Student: How does the starting design, a 69-residue minibinder, sit on its target, a DUF1320 domain-containing protein from Pseudoalteromonas?

Target: MFVSTSHTINTIGMHLLVQFAQGRFNSDSYATEEDLTTALLQSPTTELQQQIYDWFSTAKTNVDALIFGYVAKFSLSMDDIEQSLLPGLAADLMRYELCTNDADEGISKRRDNAIKQLEKIDKGVIQLKSSTPKLSSKTIKTIKPASQFNWSGY

Starting binder: SFSDFSARELIELRMIAQFAIVYAKKRKGGPLSEEEIRDTVRRAGRKIKENPGEDPDIILEKVKAELAQ

Modelled complex:
């Protein structure tokens, strides 16, 4: 949605991602750059690679859901998102999400700044280009998290 | 209905359905009817259940492919 796997790897850097992956999984082997490349850009084939994929996919889902909560009301196309500041904010949030227990002050500050930018977008202080008109009242509107959305009519 | 969806699946459904509705509207060149919206949401829900653990972006592409037929 907002997180691009390849963009995240390019922005964070493979060396840092390999470092984040070390010691996180029950494995006899250390994670290598080849393990991350196979797991994230191809298809996982080992238990470690599957754990790397699950770790990254969980983070991606959490960040996508967070950003969606701020911007769903704008009814952006995937092309609109790709050309906006949102992929850059998503990469900053992914860095925090993947870093786990030892997030340094710089990583935490990037997260806080990304949240501030999302708040400005939500309030209309920063405006996103949209190639699609706002959806009518009959469409799914931005409301509180999905647990508050009534699906019974579908 | 979506009564057998987990909390994570409902989050995915909301995201996938909204992007699929935007795609369908762009493809049509105008507003969707209520039935077109419901059909799009049902397709999204079916694809989520057919593809457990799959990347939601990949699931969205499968929904878009069905809508393009």

Tutor: All structures and binding effects here are computed, not measured. The binder's first helix lays Met15, Gln18 and Phe19 across a largely nonpolar target patch that includes Met1, Phe68 and Met78. Binder Phe2, Leu13 and Val41 meet target Trp151, while binder Asp55 and Asp57 form salt bridges with target Lys60.

Student: What does Phe2Asp + Arg8Met + Glu34Asn do to the binder?

Tutor: The modelled interface deteriorates sharply. The pose shifts, and the binder loses Phe2's packing against target Trp151 and Tyr154, Arg8's hydrogen bond to target Thr61, and Glu34's salt bridge with target Lys138. Any of these losses could matter.

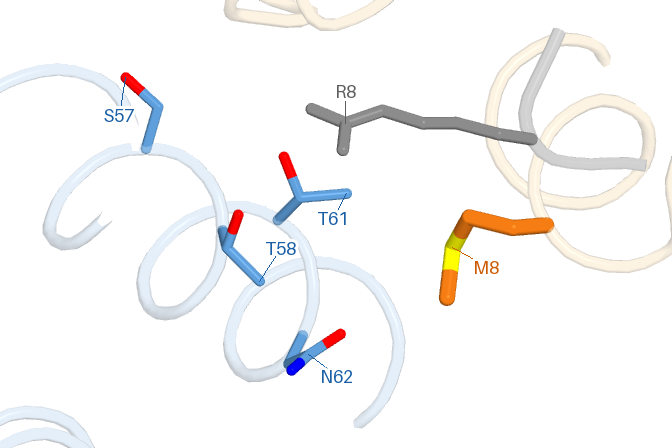
Arg8Met near target Thr61 and Asn62, with the old side chain gray, the new one orange and target residues blue. These views use one predicted model apiece and draw its polar contacts as dashes; the text goes by what most predictions agree on, which may be fewer bonds.

Student: And Leu13Asn + Gly53Met + Pro56Ala?

Tutor: This design is far less likely to bind, by the model, and has no reliable placement. Polar asparagine may be a poor substitute for leucine against target Trp151, though the two other swaps could contribute.

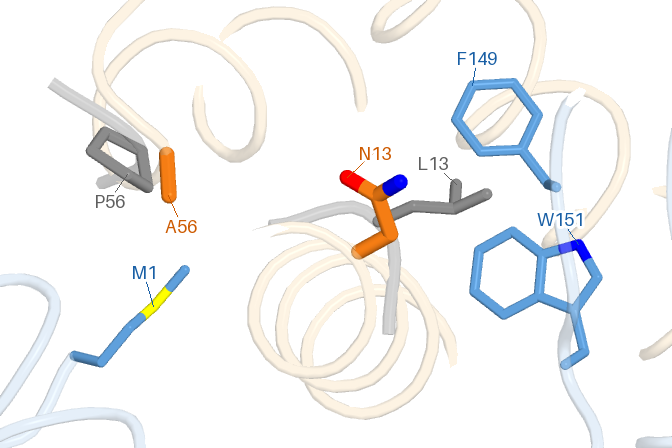
Leu13Asn and Pro56Ala with target Met1, Phe149 and Trp151.

Student: What about Arg8Ile + Ile11Leu + Ala17Asp?

Tutor: It is predicted to bind much more weakly, with no dependable pose. Isoleucine's side chain cannot replace Arg8's hydrogen bond to target Thr61, and aspartate adds charge to the binding helix, but the effects cannot be separated.

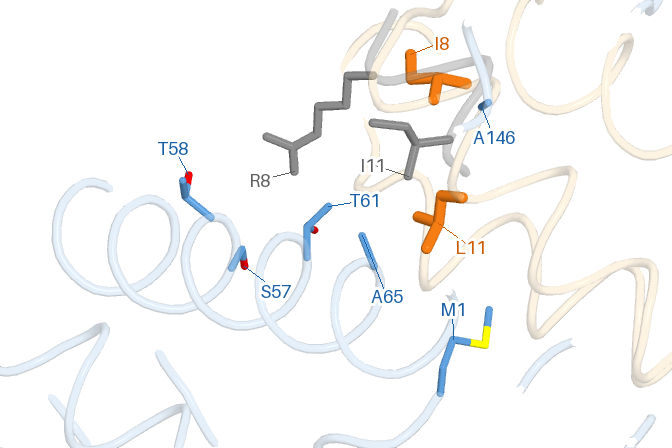
Arg8Ile and Ile11Leu near target Thr61, Ala65 and Ala146.

Student: How does Gln18Arg + Leu60Pro fare?

Tutor: The pair is expected to reduce affinity greatly, and the binder's position becomes uncertain. Arginine may be too long for Gln18's place against target Phe68 and Ala72. Proline could disrupt the third helix, where Leu60 rests on target Met1 and Met78.

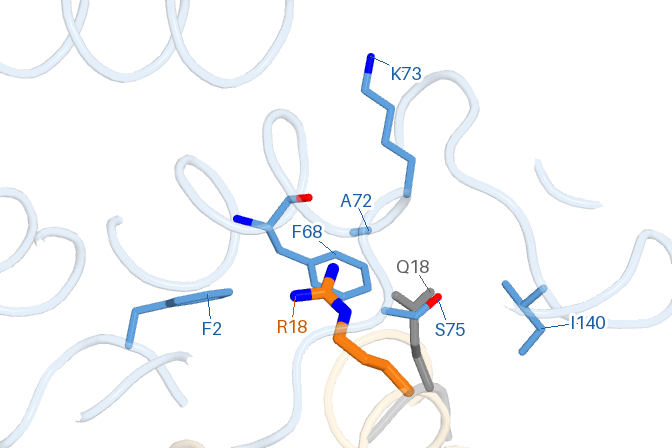
Gln18Arg beside target Phe68, Ala72 and Lys73.

Student: What happens with Pro56Ser?

Tutor: The modelled interaction gets stronger, making this the best design so far. Proline only grazes target Met1; serine also brushes target Lys60 and Asp64, and binder Arg14 gains a hydrogen bond to target Pro145's backbone. A small polar residue may suit these charged neighbours better.

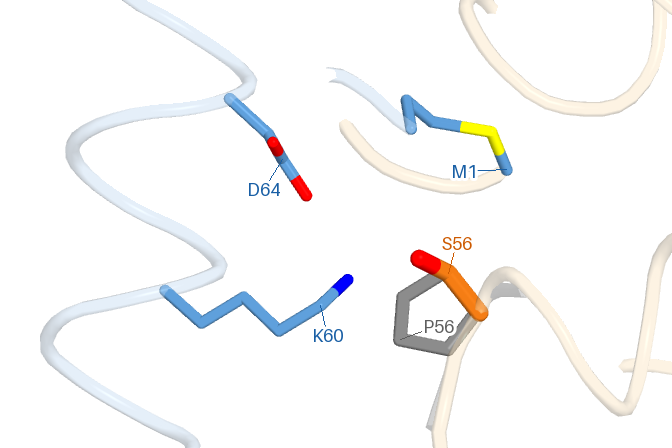
Pro56Ser with target Met1, Lys60 and Asp64.

Student: Keeping Ser56, what about Arg8Lys + Phe19Tyr + Asp55Asn?

Tutor: Predicted binding is much weaker, and no trustworthy pose emerges. Tyrosine may force a hydroxyl among target Met1, Phe68, Met78 and Ile81, where Phe19 nestles. Neutral Asn55 also cannot keep the salt bridge with target Lys60.

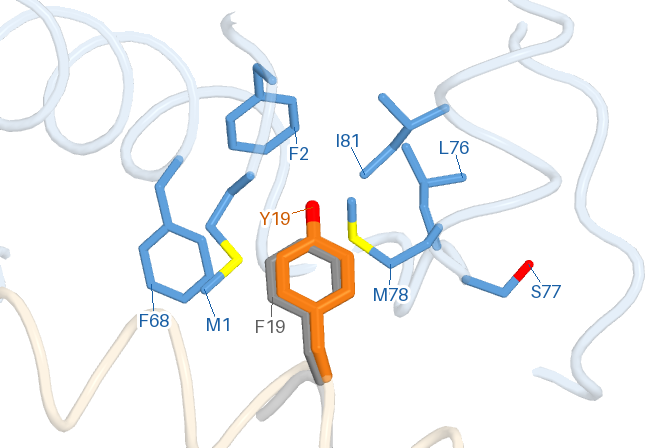
Phe19Tyr among target Met1, Phe68, Met78 and Ile81.

Student: And Glu12Arg + Met15Gln + Gln18Arg?

Tutor: By the model, binding becomes far less likely, with no clear placement. Glutamine puts a polar group where Met15 lies against target Met1, Asp64 and Phe68. Arg18 again accompanies a large predicted loss, though never as a lone swap.

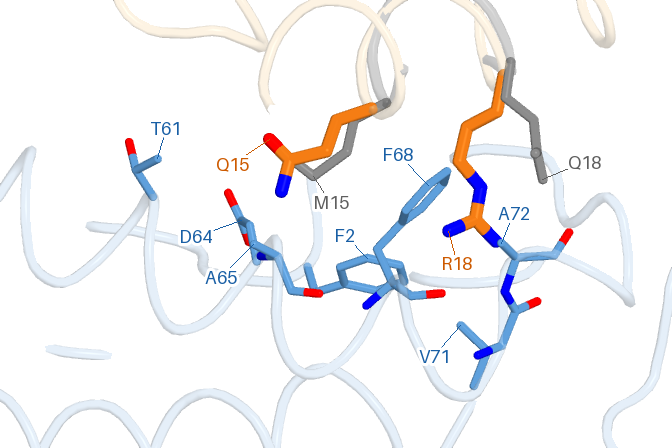
Met15Gln and Gln18Arg near target Asp64, Phe68 and Ala72.

Student: What comes of Arg8Gln + Gln18His + Asp57Asn?

Tutor: The modelled interface improves, and all three swaps carry forward. Gln8 still touches target Thr61, and His18 still lies against target Phe68 and Ala72, although both give up hydrogen bonds. Asn57 keeps its bond to target Met1's backbone; it loses the salt bridge with target Lys60 but removes a negative charge near target Asp64. That relief may help, as may a new hydrogen bond from binder Ser56 to target Lys60.

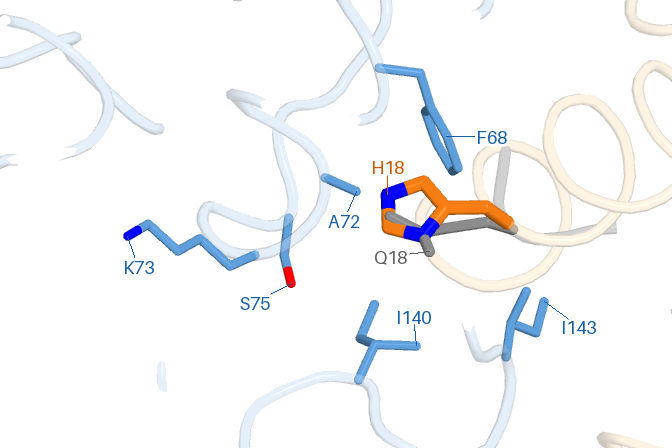
Gln18His beside target Phe68, Ala72 and Ile140.

Student: What does Met15Ile do to that design?

Tutor: It is expected to reduce affinity substantially. Isoleucine retains methionine's contacts with target Met1, Asp64 and Phe68 and adds target Ala65, so the contacts don't explain the drop. Perhaps this spot needs a flexible, unbranched side chain.

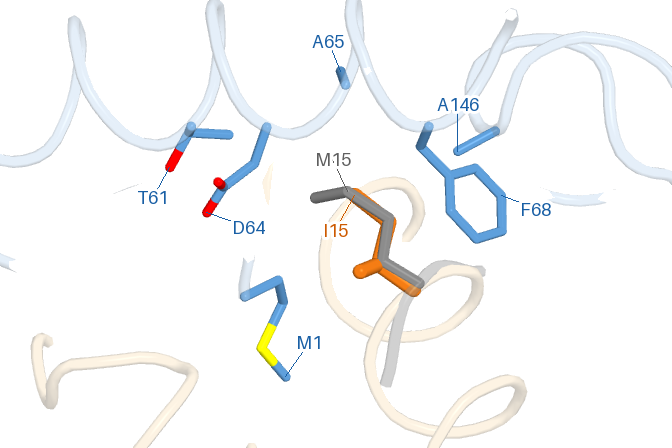
Met15Ile with target Met1, Asp64, Ala65 and Phe68.

Student: How about Ile37Leu + Asp55Leu?

Tutor: The modelled interaction gets much weaker, and the pose is unresolved. Ile37 only skims target Tyr154, so the likelier cause is replacing Asp55, the salt-bridge partner of target Lys60, with an uncharged, oily residue.

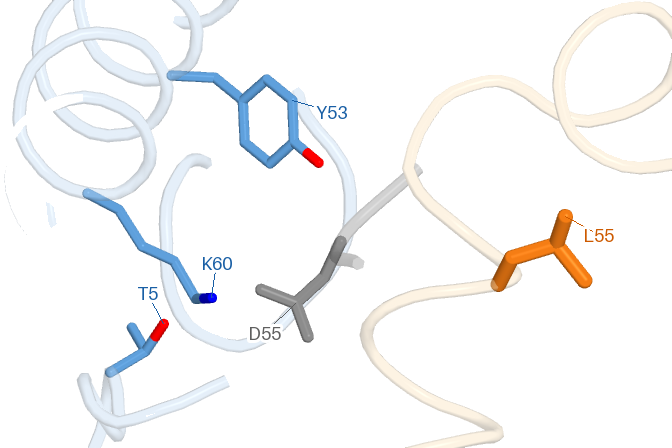
Asp55Leu near target Tyr53 and Lys60.

Student: And Leu13Phe + Arg14Phe + Phe19Gln?

Tutor: This design is predicted to bind far more weakly. It sits differently: residue 13 leaves target Trp151 for Met1 and Phe68, residue 14 loses its bond to target Lys144's backbone, and Gln19 has no lasting contact. Losing Phe19's nonpolar anchor plausibly contributes.

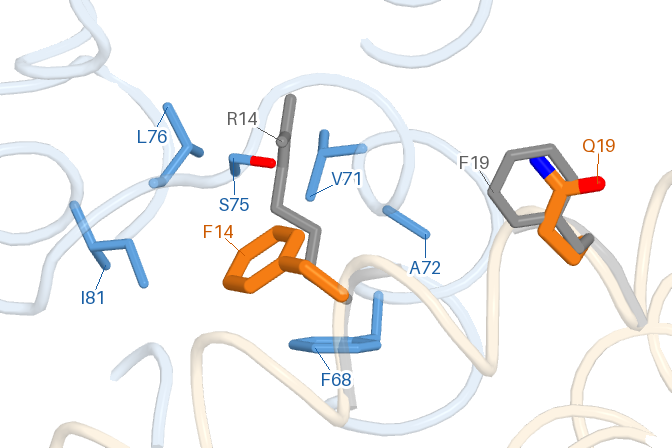
Arg14Phe and Phe19Gln with target Phe68, Leu76 and Ile81.

Student: What about Ile11Leu + Leu60Arg?

Tutor: It is much less likely to bind, by the model, and finds no convincing placement. Ile11 touches the target only lightly, whereas Leu60 lies against target Met1 and Met78, which probably suit a charged arginine poorly.

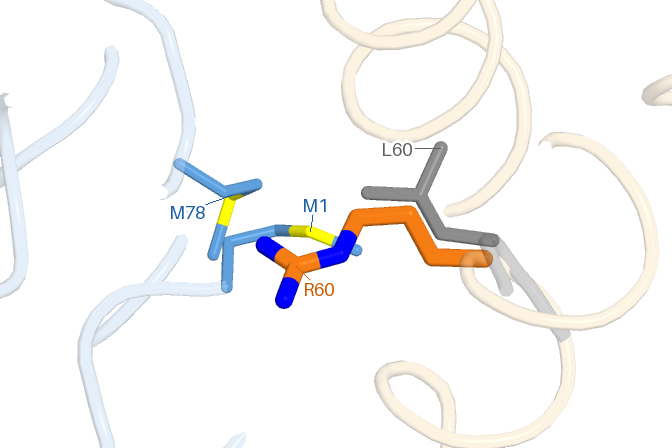
Leu60Arg beside target Met1 and Met78.

Student: How does Asp4Asn + Glu12Ile fare?

Tutor: The pair is expected to enhance affinity and becomes the best design so far. Residue 4 has no persistent target contact either way, and residue 12 still only grazes target Thr61. Elsewhere, binder Asn57 gains hydrogen bonds to target Lys60 and the backbone of target Val3. Shedding negative charge may help, but neither swap is isolated.

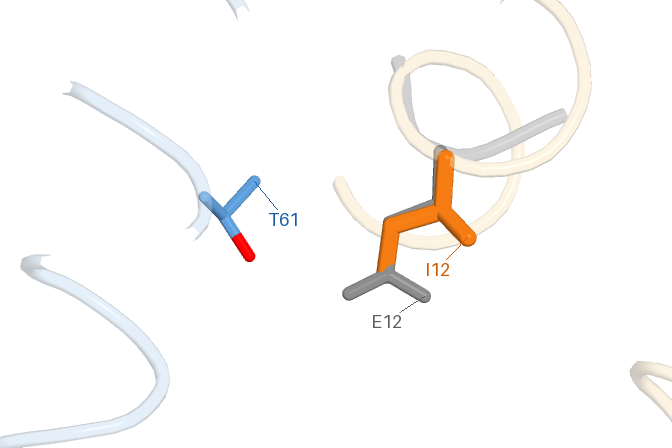
Glu12Ile near target Thr61.

Student: From there, what does Ile37Arg + Arg38Phe + Val41Leu do?

Tutor: The modelled interface deteriorates badly. The second helix leaves target Lys138, Gly153 and Tyr154 for a different pose, with Phe38 and Leu41 against target Phe68. Arg37 ends up near target Lys60, where the like charges probably repel.

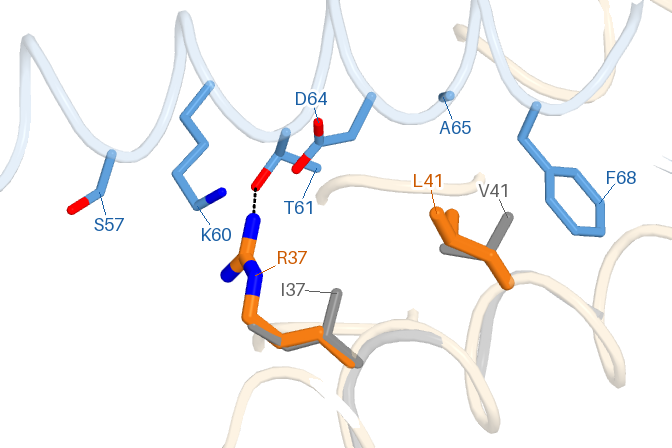
Ile37Arg and Val41Leu with target Lys60, Thr61 and Phe68.

Student: And Leu10Lys + Ile12Leu + Asp55Ser?

Tutor: Predicted affinity falls steeply. Lys10 gives up leucine's contact with target Trp151, and binder Arg14 loses that ring too. Ser55 forfeits the salt bridge with target Lys60, while residue 12's contact hardly changes. Loosening both sites probably explains the decline.

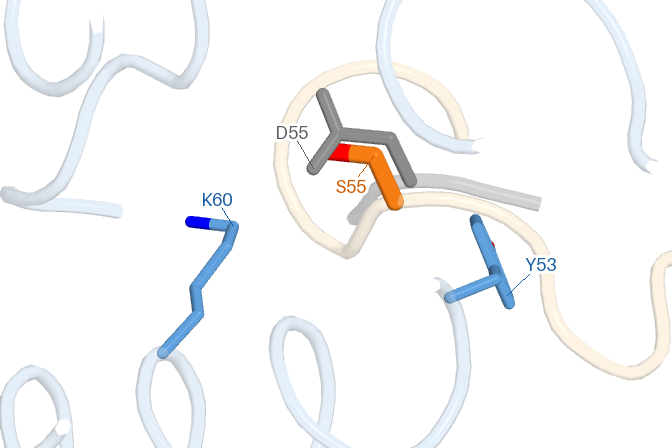
Asp55Ser near target Tyr53 and Lys60.

Student: What happens with Arg14Val?

Tutor: Predicted binding is about the same, so Arg14 stays. Valine loses the hydrogen bond to target Lys144's backbone but keeps target Phe68 and Trp151 and adds Ile140 and Ile143. The extra nonpolar contact may offset the lost bond.

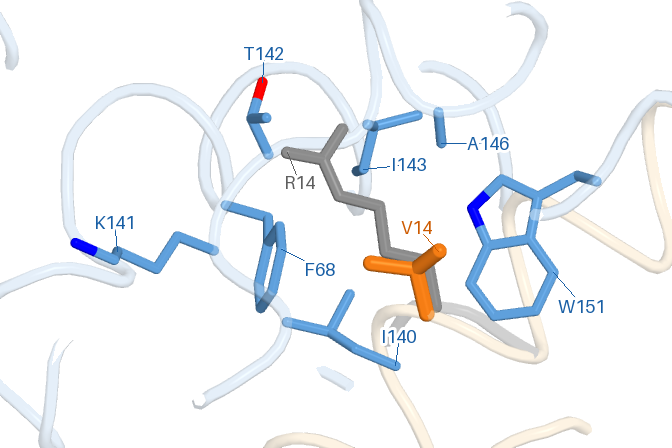
Arg14Val among target Phe68, Ile140, Ile143 and Trp151.

Student: Which design is best overall?

Tutor: The one carrying Asp4Asn + Arg8Gln + Glu12Ile + Gln18His + Pro56Ser + Asp57Asn. It is predicted to bind much more tightly than the start, with a confidently modelled interface.

Final binder: SFSNFSAQELIILRMIAHFAIVYAKKRKGGPLSEEEIRDTVRRAGRKIKENPGEDSNIILEKVKAELAQ

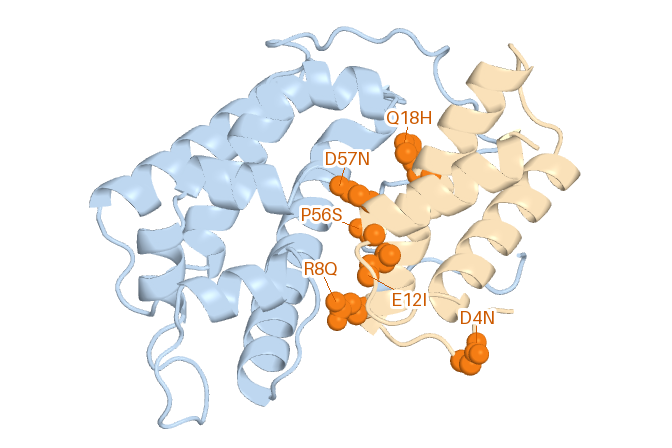
The final complex, with the target pale blue, the binder pale orange and side chains that differ from the start as orange spheres.

Student: So what does this target want from a binder?

Tutor: The predictions favor nonpolar cover for target Met1, Phe68 and Met78, supplied by binder Met15, Phe19 and Leu60, with His18 alongside. They also favor binder Phe2, Leu10, Leu13 and Val41 around target Trp151 and Tyr154. Near target Lys60, the preferred arrangement is charged Asp55 with neutral, hydrogen-bonding Ser56 and Asn57. Binder Gln8 can hydrogen-bond to target Thr61, and position 14 accepts arginine or valine.

They argue against isoleucine at binder position 15 and, more tentatively because those swaps come in groups, against adding polar or charged groups at the nonpolar anchors, putting arginine at 18 or proline at 60, or removing Asp55's charge.